# Reading a Binder Interface on an Alteromonas Histidine Phosphatase Family Protein

Target, a histidine phosphatase family protein from Alteromonas: MITTNLFRNVLLLLLLSGAGNHAMAYDVYLTRHFEKQSQSADPELTAKGHWRAKQLINLLEDAEIARIYSTQYLRTQQSVAPIAKQLNLEVEIYPADNLQALADQIKTKQLNVLVVGHSNTIPPLISLLGGKSKAMAEEDFGELFKLQIVEGEVSSSSQLVGMDE

Starting binder, a 74-residue minibinder: MPPLSPEELVERAAREFERLLREDPRFRNPYEALQEVYRAFRRTYPGFDLNIHFRVQRYLEEFRGGLLAFPDAR

Structure prediction before any mutation:
Amino acid sequence: MITTNLFRNVLLLLLLSGAGNHAMAYDVYLTRHFEKQSQSADPELTAKGHWRAKQLINLLEDAEIARIYSTQYLRTQQSVAPIAKQLNLEVEIYPADNLQALADQIKTKQLNVLVVGHSNTIPPLISLLGGKSKAMAEEDFGELFKLQIVEGEVSSSSQLVGMDE
Amino acid sequence: MPPLSPEELVERAAREFERLLREDPRFRNPYEALQEVYRAFRRTYPGFDLNIHFRVQRYLEEFRGGLLAFPDAR
Repeated sequence: MITTNLFRNVLLLLLLSGAGNHAMAYDVYLTRHFEKQSQSADPELTAKGHWRAKQLINLLEDAEIARIYSTQYLRTQQSVAPIAKQLNLEVEIYPADNLQALADQIKTKQLNVLVVGHSNTIPPLISLLGGKSKAMAEEDFGELFKLQIVEGEVSSSSQLVGMDE
Repeated sequence: MPPLSPEELVERAAREFERLLREDPRFRNPYEALQEVYRAFRRTYPGFDLNIHFRVQRYLEEFRGGLLAFPDAR
């Protein structure tokens, strides 16, 4: 009766007052794996790479990351292991040879996510998500890309992980 | 009972990975089996974190090569 209609209207107002941040806006963070050793097909991070992986916590611990995606390589998984532990999130494996499927999943779920990949996969993935990216060189480490997506409109920015102090 | 050492955890995780590949037809992709081992061991053993899981992956590469194929990536 009257209370049922008032409750529905109050609930609708509460959703409208808070829901704008959750329904149509999300952030995608993307980075290449950090500094790696050079002696194997699946090299691990260097000490510098592990240090940079820990610095990622400072940038992302309050970003409300809901999912973390990595390729299967040790260097990519290790680059996000500290932030994954901090947030108590699983590192979910995606195949590097089907970036379209990952892009589609991200657009469908519309959650704040962190993606780690490679110098040859992160730029194309940014483009598939509607962002602006440039080619990465093999010596480029530490750039964290951010795509802010609001009702399908994409704003691109980046910053360096692990500023010299 | 003392907690399992990292070495014991790696050995057990590697054996479970091989068991899943041998006995469970759901795991056609070795990375799916490795992911399942990680999830199960993280739930079962408080000391089983991503660092131990990476040691499992490295152990499998060194001693069971060919089970974890790595396409070229940069």

## The site

The binder covers a patch of the target built from three kinds of surface. A helix offers Leu74, Arg75, Gln77, Gln78 and Ala81. Strand residues Ile93 and Tyr94 lie near loop residues Glu90, Val91 and Pro95. Further loops bring in acidic Asp42, Glu44 and Glu138, along with His118, Ser119 and Asn120. The binder answers with helix 2, helix 3 and its C-terminal loop.

Every structure and every change in binding described here is computed by a model; none has been measured. Each step is compared with the parent sequence, the best design so far, which at first is the starting binder.

## Helix 2, helix 3 and the C-terminal loop

Problem: Give a verdict on R42A (helix 2) with R74M (C-terminal loop): tighter, looser, or same binding?

Solution: Looser, by prediction. In the parent sequence, Arg42 hydrogen-bonds to the target's Asn88, while Arg74 forms a salt bridge with Glu138 and uses its backbone to bond Arg32, His33 and Asn120. The model gives no reliable pose for the variant. Probably the loss of positive charge facing Glu138 hurts, but the two substitutions cannot be separated. The parent sequence stays.

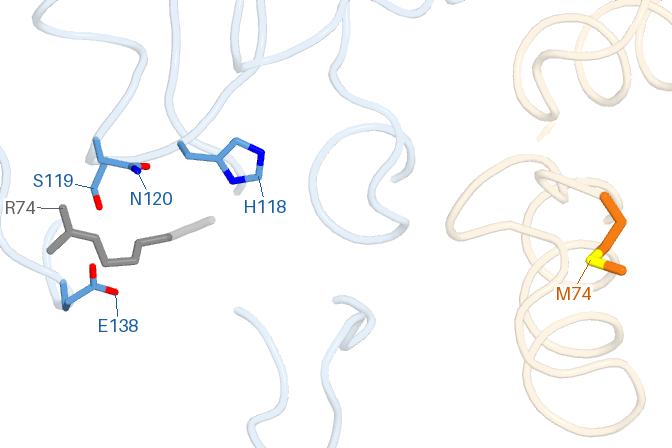
Close-up of R74M laid onto the parent pose, with the old side chain gray, the new one orange, and target residues His118, Ser119, Asn120 and Glu138 blue. Only one of the repeated predictions is pictured each time, with dashes for its possible hydrogen bonds; some don't hold up in repeat predictions, and the text doesn't count them.

Problem: Does Y31Q (helix 2) with Q57L (helix 3) cost us anything in binding to the target?

Solution: Yes, the model predicts that binding is lost. Tyr31 packs against Gln72. Gln57 bonds to Asp42, Gln77 and the backbone of Gln72, and also packs on Leu74. The new contacts cannot be read with confidence. A likely factor is that leucine's side chain cannot hydrogen-bond to these polar partners, though Y31Q may share the blame. The parent sequence is unchanged.

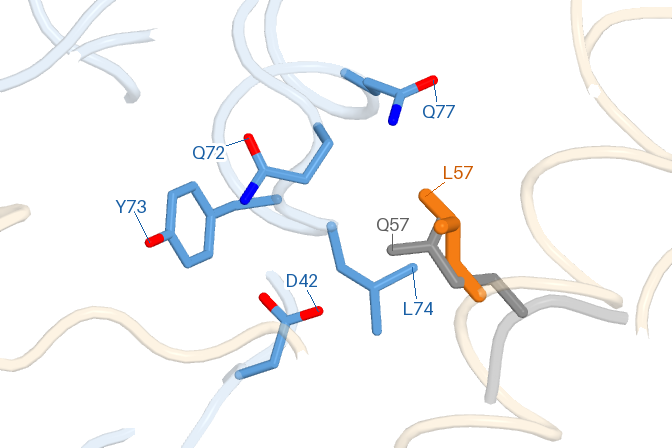
Close-up of Q57L with target residues Asp42, Gln72, Tyr73, Leu74 and Gln77.

Problem: Explain how Y31F (helix 2) with R58H (helix 3) changes binding to the target.

Solution: It is predicted to erode binding. Phe31 keeps the aromatic ring that Tyr31 rests on Gln72. Arg58 packs on Glu44 and pairs with its charge; histidine is smaller and less reliably positive, which may weaken that pairing. With no dependable pose for the variant, this remains an inference about a joint result. The parent sequence carries on.

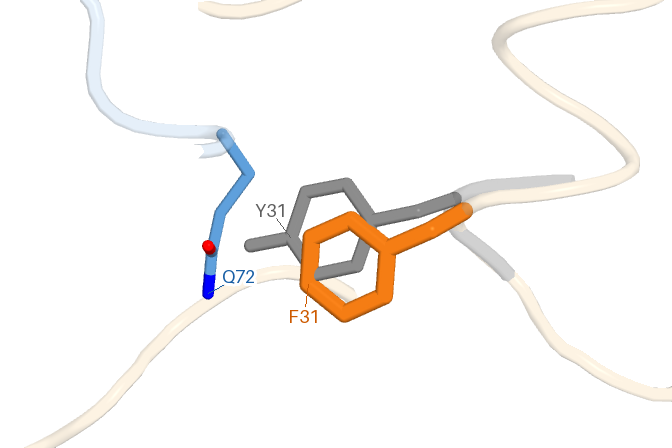
Close-up of Y31F laid onto the parent pose, with target residue Gln72.

Problem: Is Y31N (helix 2) with R74K (C-terminal loop) harmful or helpful to the complex with the target?

Solution: Harmful, according to the model. Asn31 is smaller than the tyrosine that packs on Gln72, so it may cover less of the target. Lys74 keeps the positive charge that Arg74 places by Glu138, so charge alone does not explain a loss there. The variant's own contacts are too uncertain to settle the matter, and the parent sequence stands.

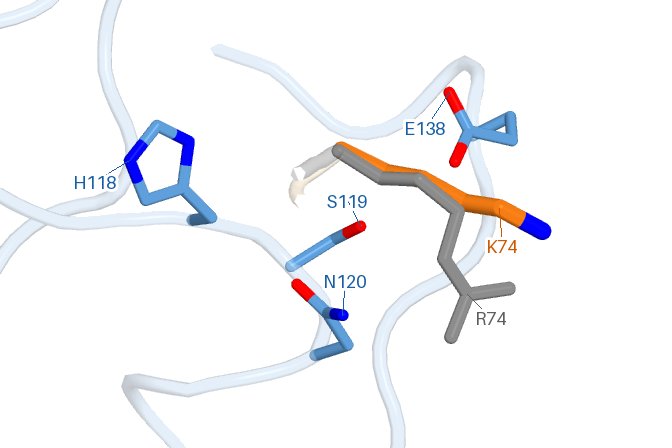
Close-up of R74K with target residues His118, Ser119, Asn120 and Glu138.

Problem: Give a verdict on R58E (helix 3) with R74K (C-terminal loop): tighter, looser, or same binding?

Solution: Looser, the model predicts. Arg58 has a salt bridge with Glu44, and Arg74 has one with Glu138. R58E reverses the first charge, so two acids would probably repel each other, while R74K preserves the second. That makes R58E a reasonable suspect, but not a proven one, because the pose is unreliable and the substitutions come together. The parent sequence remains.

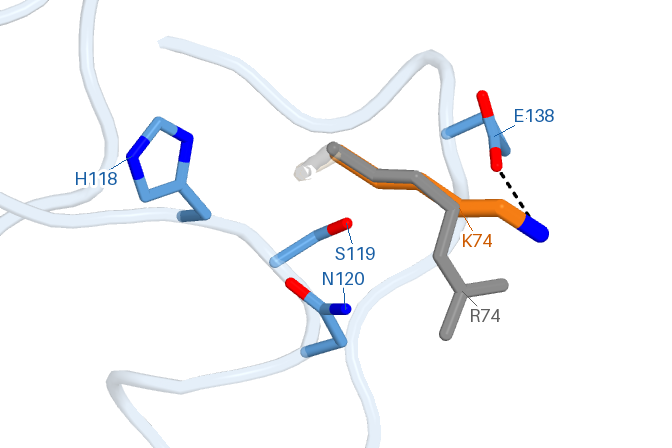
Close-up of R74K, from the step that pairs it with R58E, with target residues His118, Ser119, Asn120 and Glu138.

Problem: Does E61R, on helix 3, cost us anything in binding to the target?

Solution: No cost; binding is predicted to hold at about the same level. Glu61 sits near Asp42, an acid beside an acid, so a positive residue might be expected to help. No clear gain appears, and without a trustworthy pose the contacts do not explain why. With nothing gained, the parent sequence keeps Glu61.

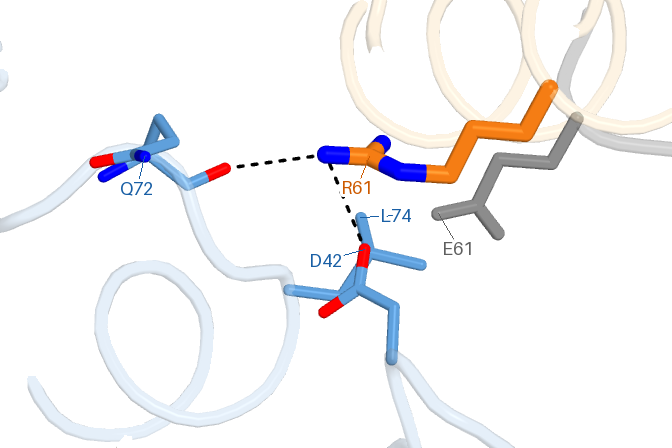
Close-up of E61R with target residues Asp42, Gln72 and Leu74.

## The helix cores and the loop

Problem: Explain how L50A (helix 3) with D72Y (C-terminal loop) changes binding to the target.

Solution: The model expects it to erode binding. Leu50 packs on Ala81, whereas Asp72 makes only marginal contact with Tyr73. Alanine is much smaller than leucine, so lost hydrophobic packing is a plausible cause. The bulky Tyr72 could also matter, and no firm pose distinguishes them. The parent sequence is kept.

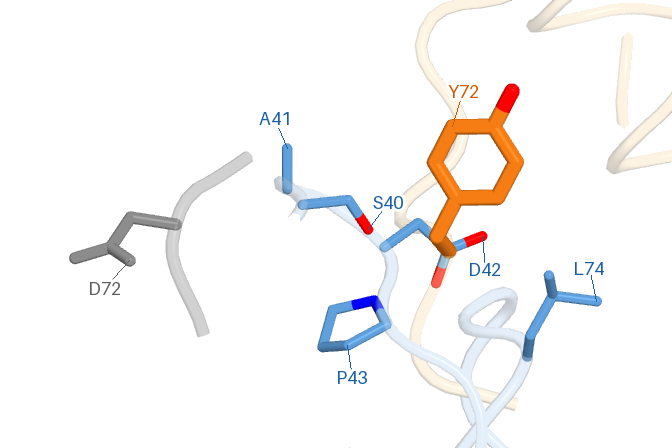
Close-up of D72Y laid onto the parent pose, with target residues Ser40, Ala41, Asp42, Pro43 and Leu74.

Problem: Is Q35L with R42A, both on helix 2, harmful or helpful to the complex with the target?

Solution: Harmful, by prediction. Gln35 hydrogen-bonds to Glu90 and to the backbone of Val91, and Arg42 bonds to Asn88. Neither replacement side chain can make such bonds, so the combined polar loss may explain the drop. The model does not place the variant confidently, and the pair leaves each share unknown. The parent sequence persists.

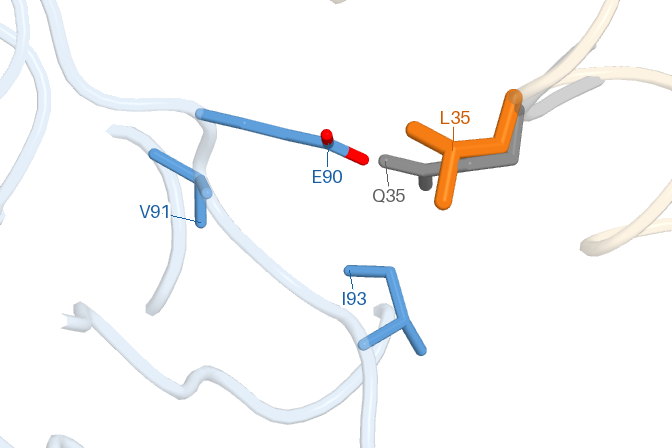
Close-up of Q35L laid onto the parent pose, with target residues Glu90, Val91 and Ile93.

Problem: Give a verdict on Q35Y (helix 2) with R74E (C-terminal loop): tighter, looser, or same binding?

Solution: Looser, in the model's estimate. Gln35 bonds to Glu90 and the Val91 backbone; tyrosine is much larger. At position 74, a salt bridge with Glu138 gives way to acid facing acid. That repulsion is a likely contributor, although Q35Y is not cleared and the variant's pose is in doubt. The parent sequence does not change.

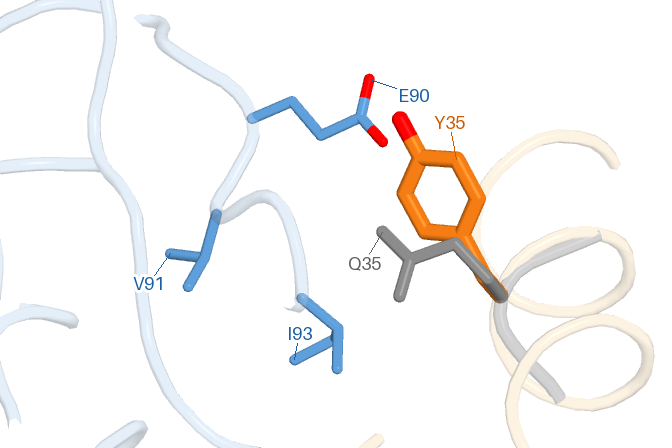
Close-up of Q35Y laid onto the parent pose, with target residues Glu90, Val91 and Ile93.

## Helix 3 against the target's helix

Problem: Does R39M (helix 2) with F54M (helix 3) cost us anything in binding to the target?

Solution: Yes, a loss of binding is predicted. Arg39 packs on Glu90 and forms a salt bridge with it. Phe54 packs on Leu74, Gln77, Gln78 and Ala81. Methionine at 39 has no charge to offer Glu90, which may account for the loss; methionine at 54 at least remains hydrophobic. The new pose is not dependable, so neither is singled out. The parent sequence holds.

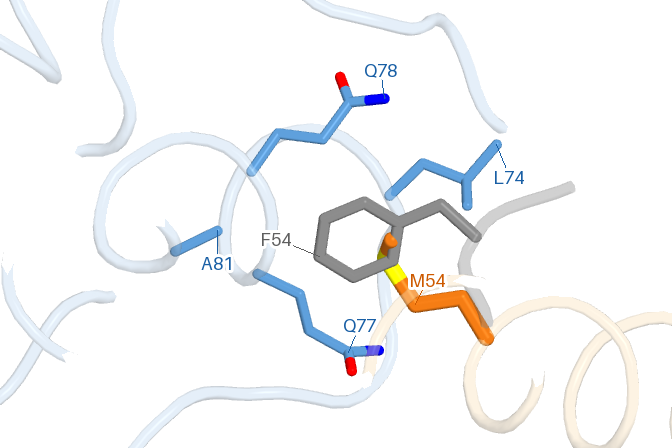
Close-up of F54M, from the step that pairs it with R39M, with target residues Leu74, Gln77, Gln78 and Ala81.

Problem: Explain how F54K, on helix 3, changes binding to the target.

Solution: It is predicted to erode binding, and here a single substitution is responsible. Phe54 lies over Leu74, Gln77, Gln78 and Ala81. Lysine brings a charge to a spot where the parent sequence has a hydrophobic ring, and probably suits Leu74 and Ala81 poorly. Its actual contacts are not modelled reliably. The parent sequence continues.

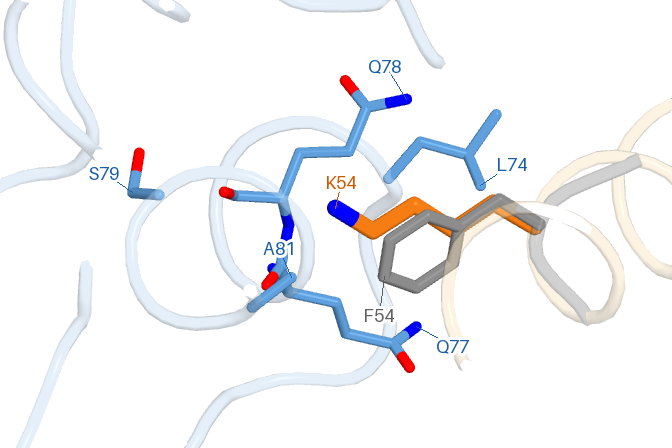
Close-up of F54K laid onto the parent pose, with target residues Leu74, Gln77, Gln78, Ser79 and Ala81.

Problem: Is Y31R (helix 2) with F54M (helix 3) harmful or helpful to the complex with the target?

Solution: Helpful, and by a large predicted margin. Tyr31's packing on Gln72 becomes a backbone hydrogen bond from Arg31 to the same residue. Met54 still packs on Leu74, Gln77 and Gln78, but not Ala81. Elsewhere, Gln35 bonds to the Ile93 backbone, Tyr38 bonds to the Val91 backbone, and Arg42 packs on Glu90. Gln57 loses its bond to Asp42, and Arg58 its packing on Glu44. The gain may come from this wider resettling of helix 2, but the pair shares the credit. This design becomes the parent sequence.

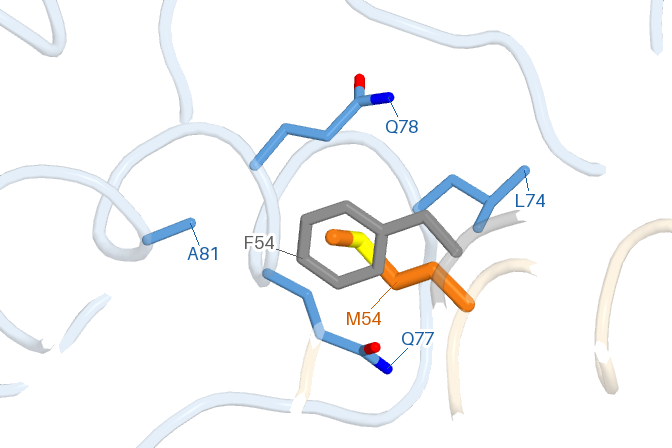
Close-up of F54M, from the step that pairs it with Y31R, with target residues Leu74, Gln77, Gln78 and Ala81.

## Helix 2 along Gln72 and the strand

Problem: Give a verdict on L34Q (helix 2) with L50F (helix 3): tighter, looser, or same binding?

Solution: Much looser, the model predicts. Leu34 packs on Gln72, and Gln34 hydrogen-bonds to it instead. Phe50 packs on Gln77, Ala81 and Val91, just as Leu50 does. The losses lie elsewhere: Tyr38's bond to the Val91 backbone, Arg42's packing on Glu90, and a backbone bond from Asp72 to Asn120. Perhaps the larger ring at 50 disturbs the fit, but the local contacts alone do not explain so large a drop. The parent sequence, with Arg31 and Met54, remains.

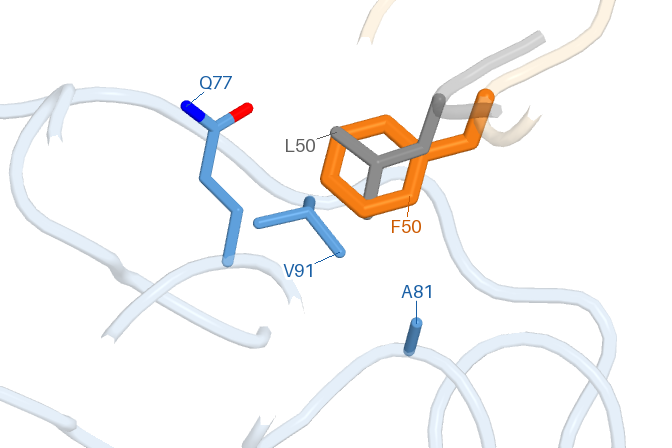
Close-up of L50F with target residues Gln77, Ala81 and Val91.

Problem: Does Q35M (helix 2) with R74Y (C-terminal loop) cost us anything in binding to the target?

Solution: Yes, and the predicted loss is large. Gln35 now packs on Ile93, bonds to that residue's backbone, and uses its own backbone to reach Gln72. Arg74 keeps its salt bridge with Glu138. Tyrosine cannot supply that positive charge, a probable source of trouble, but Q35M is present too and the pose is unreliable. The parent sequence is retained.

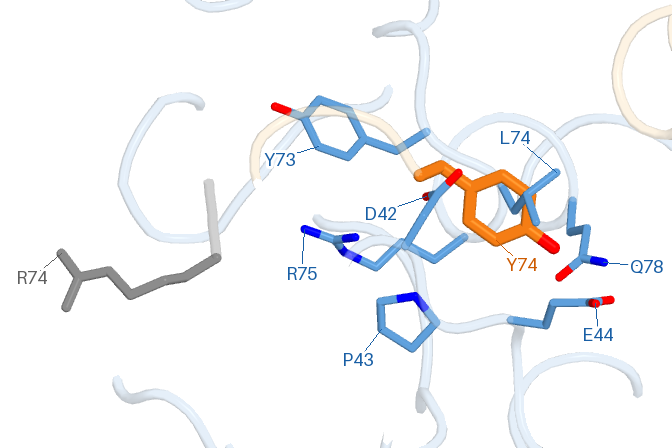
Close-up of R74Y laid onto the parent pose, with target residues Asp42, Pro43, Glu44, Tyr73, Leu74, Arg75 and Gln78.

Problem: Explain how Q35I, on helix 2, changes binding to the target.

Solution: It is predicted to boost binding, a plain gain from one substitution. Gln35's hydrogen bonds to Gln72 and Ile93 disappear, and Ile35 packs on Gln72, Ile93 and Pro95. Hydrophobic packing against Ile93 and Pro95 probably suits this spot, especially as Arg39 now bonds to the Ile93 backbone. One blemish appears: Glu32 comes close to Asp97, another acid. This design is the new parent sequence.

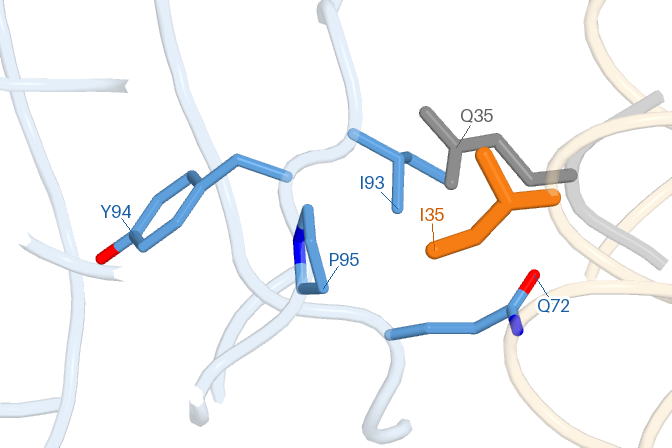
Close-up of Q35I with target residues Gln72, Ile93, Tyr94 and Pro95.

## Position 54 and the outer part of helix 2

Problem: Is M54Q, on helix 3, harmful or helpful to the complex with the target?

Solution: Harmful, with a large predicted loss. Met54 packs on Leu74, Gln77 and Gln78. Glutamine is of similar length but polar, so it probably makes a poorer hydrophobic partner for Leu74. The variant's pose is not trustworthy, but the loss belongs to this substitution alone. The parent sequence keeps Met54.

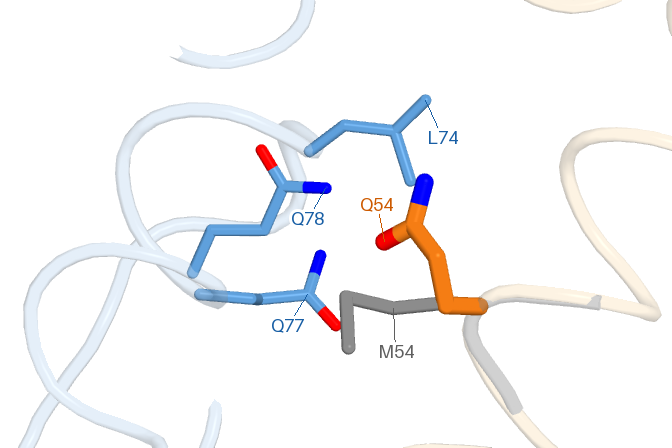
Close-up of M54Q laid onto the parent pose, with target residues Leu74, Gln77 and Gln78.

Problem: Give a verdict on E32S with A40R, both on helix 2: tighter, looser, or same binding?

Solution: Tighter, by a plain predicted margin. Glu32 sits near Asp97, and Ser32 removes that like charge, a plausible benefit. Neither Ser32 nor Arg40 holds a steady contact with the target, so Arg40's part is unclear. In the loop, Asp72 trades a backbone bond to Asn120 for a salt bridge with Arg75, and Arg74's backbone also bonds to Ser119. The pair is carried forward.

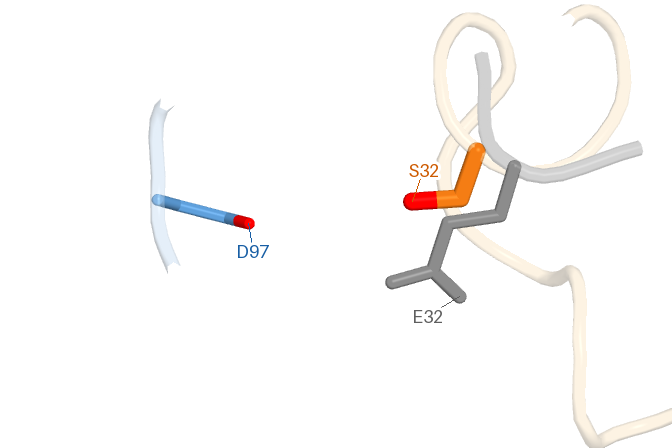
Close-up of E32S with target residue Asp97.

## The finished interface

The last design carried forward is the best overall, predicted to bind far better than the starting binder. It differs by Y31R, E32S, Q35I, A40R and F54M.

Final binder: MPPLSPEELVERAAREFERLLREDPRFRNPRSALIEVYRRFRRTYPGFDLNIHMRVQRYLEEFRGGLLAFPDAR

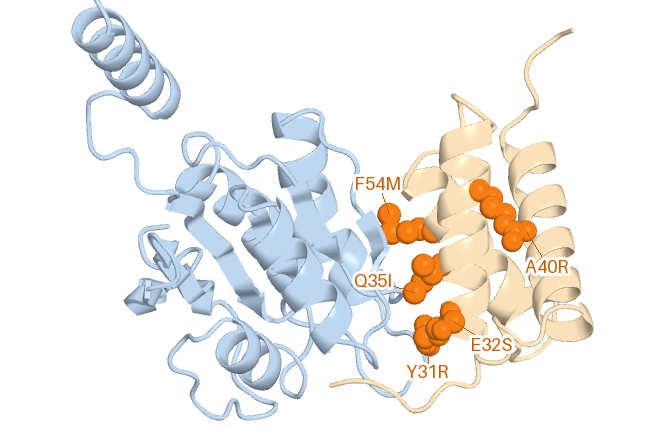
The whole final complex, with the target pale blue, the binder pale orange, and the side chains that differ from the start shown as orange spheres.

## What this target wants from a binder

The predictions favor a hydrophobic side chain at position 54, over Leu74, Gln77 and Gln78. Lysine and glutamine each lose there on their own. Methionine sits in the best design, though it also appears in one losing pair. At position 35, isoleucine against Ile93 and Pro95 is favored once Arg31 and Met54 are in place; leucine, tyrosine and methionine appear only in losing pairs, so their own effects stay open.

Around this core, the predictions favor positive charge facing the target's acids: Arg74 by Glu138, Arg58 by Glu44, Arg42 by Glu90, and Arg31, which pairs with Asp42 in the final model. Every replacement tried at 74, 58 or 42 loses, but always alongside another substitution. Position 61 is a caution, since reversing its charge near Asp42 changes little.

Gln57, bonded to Asp42, Gln72 and Gln77, looks worth keeping, as do Leu34 and Leu50, though the evidence again comes from pairs. What to avoid is a polar or charged side chain at 54 and, more tentatively, an acid placed near Glu44, Asp97 or Glu138.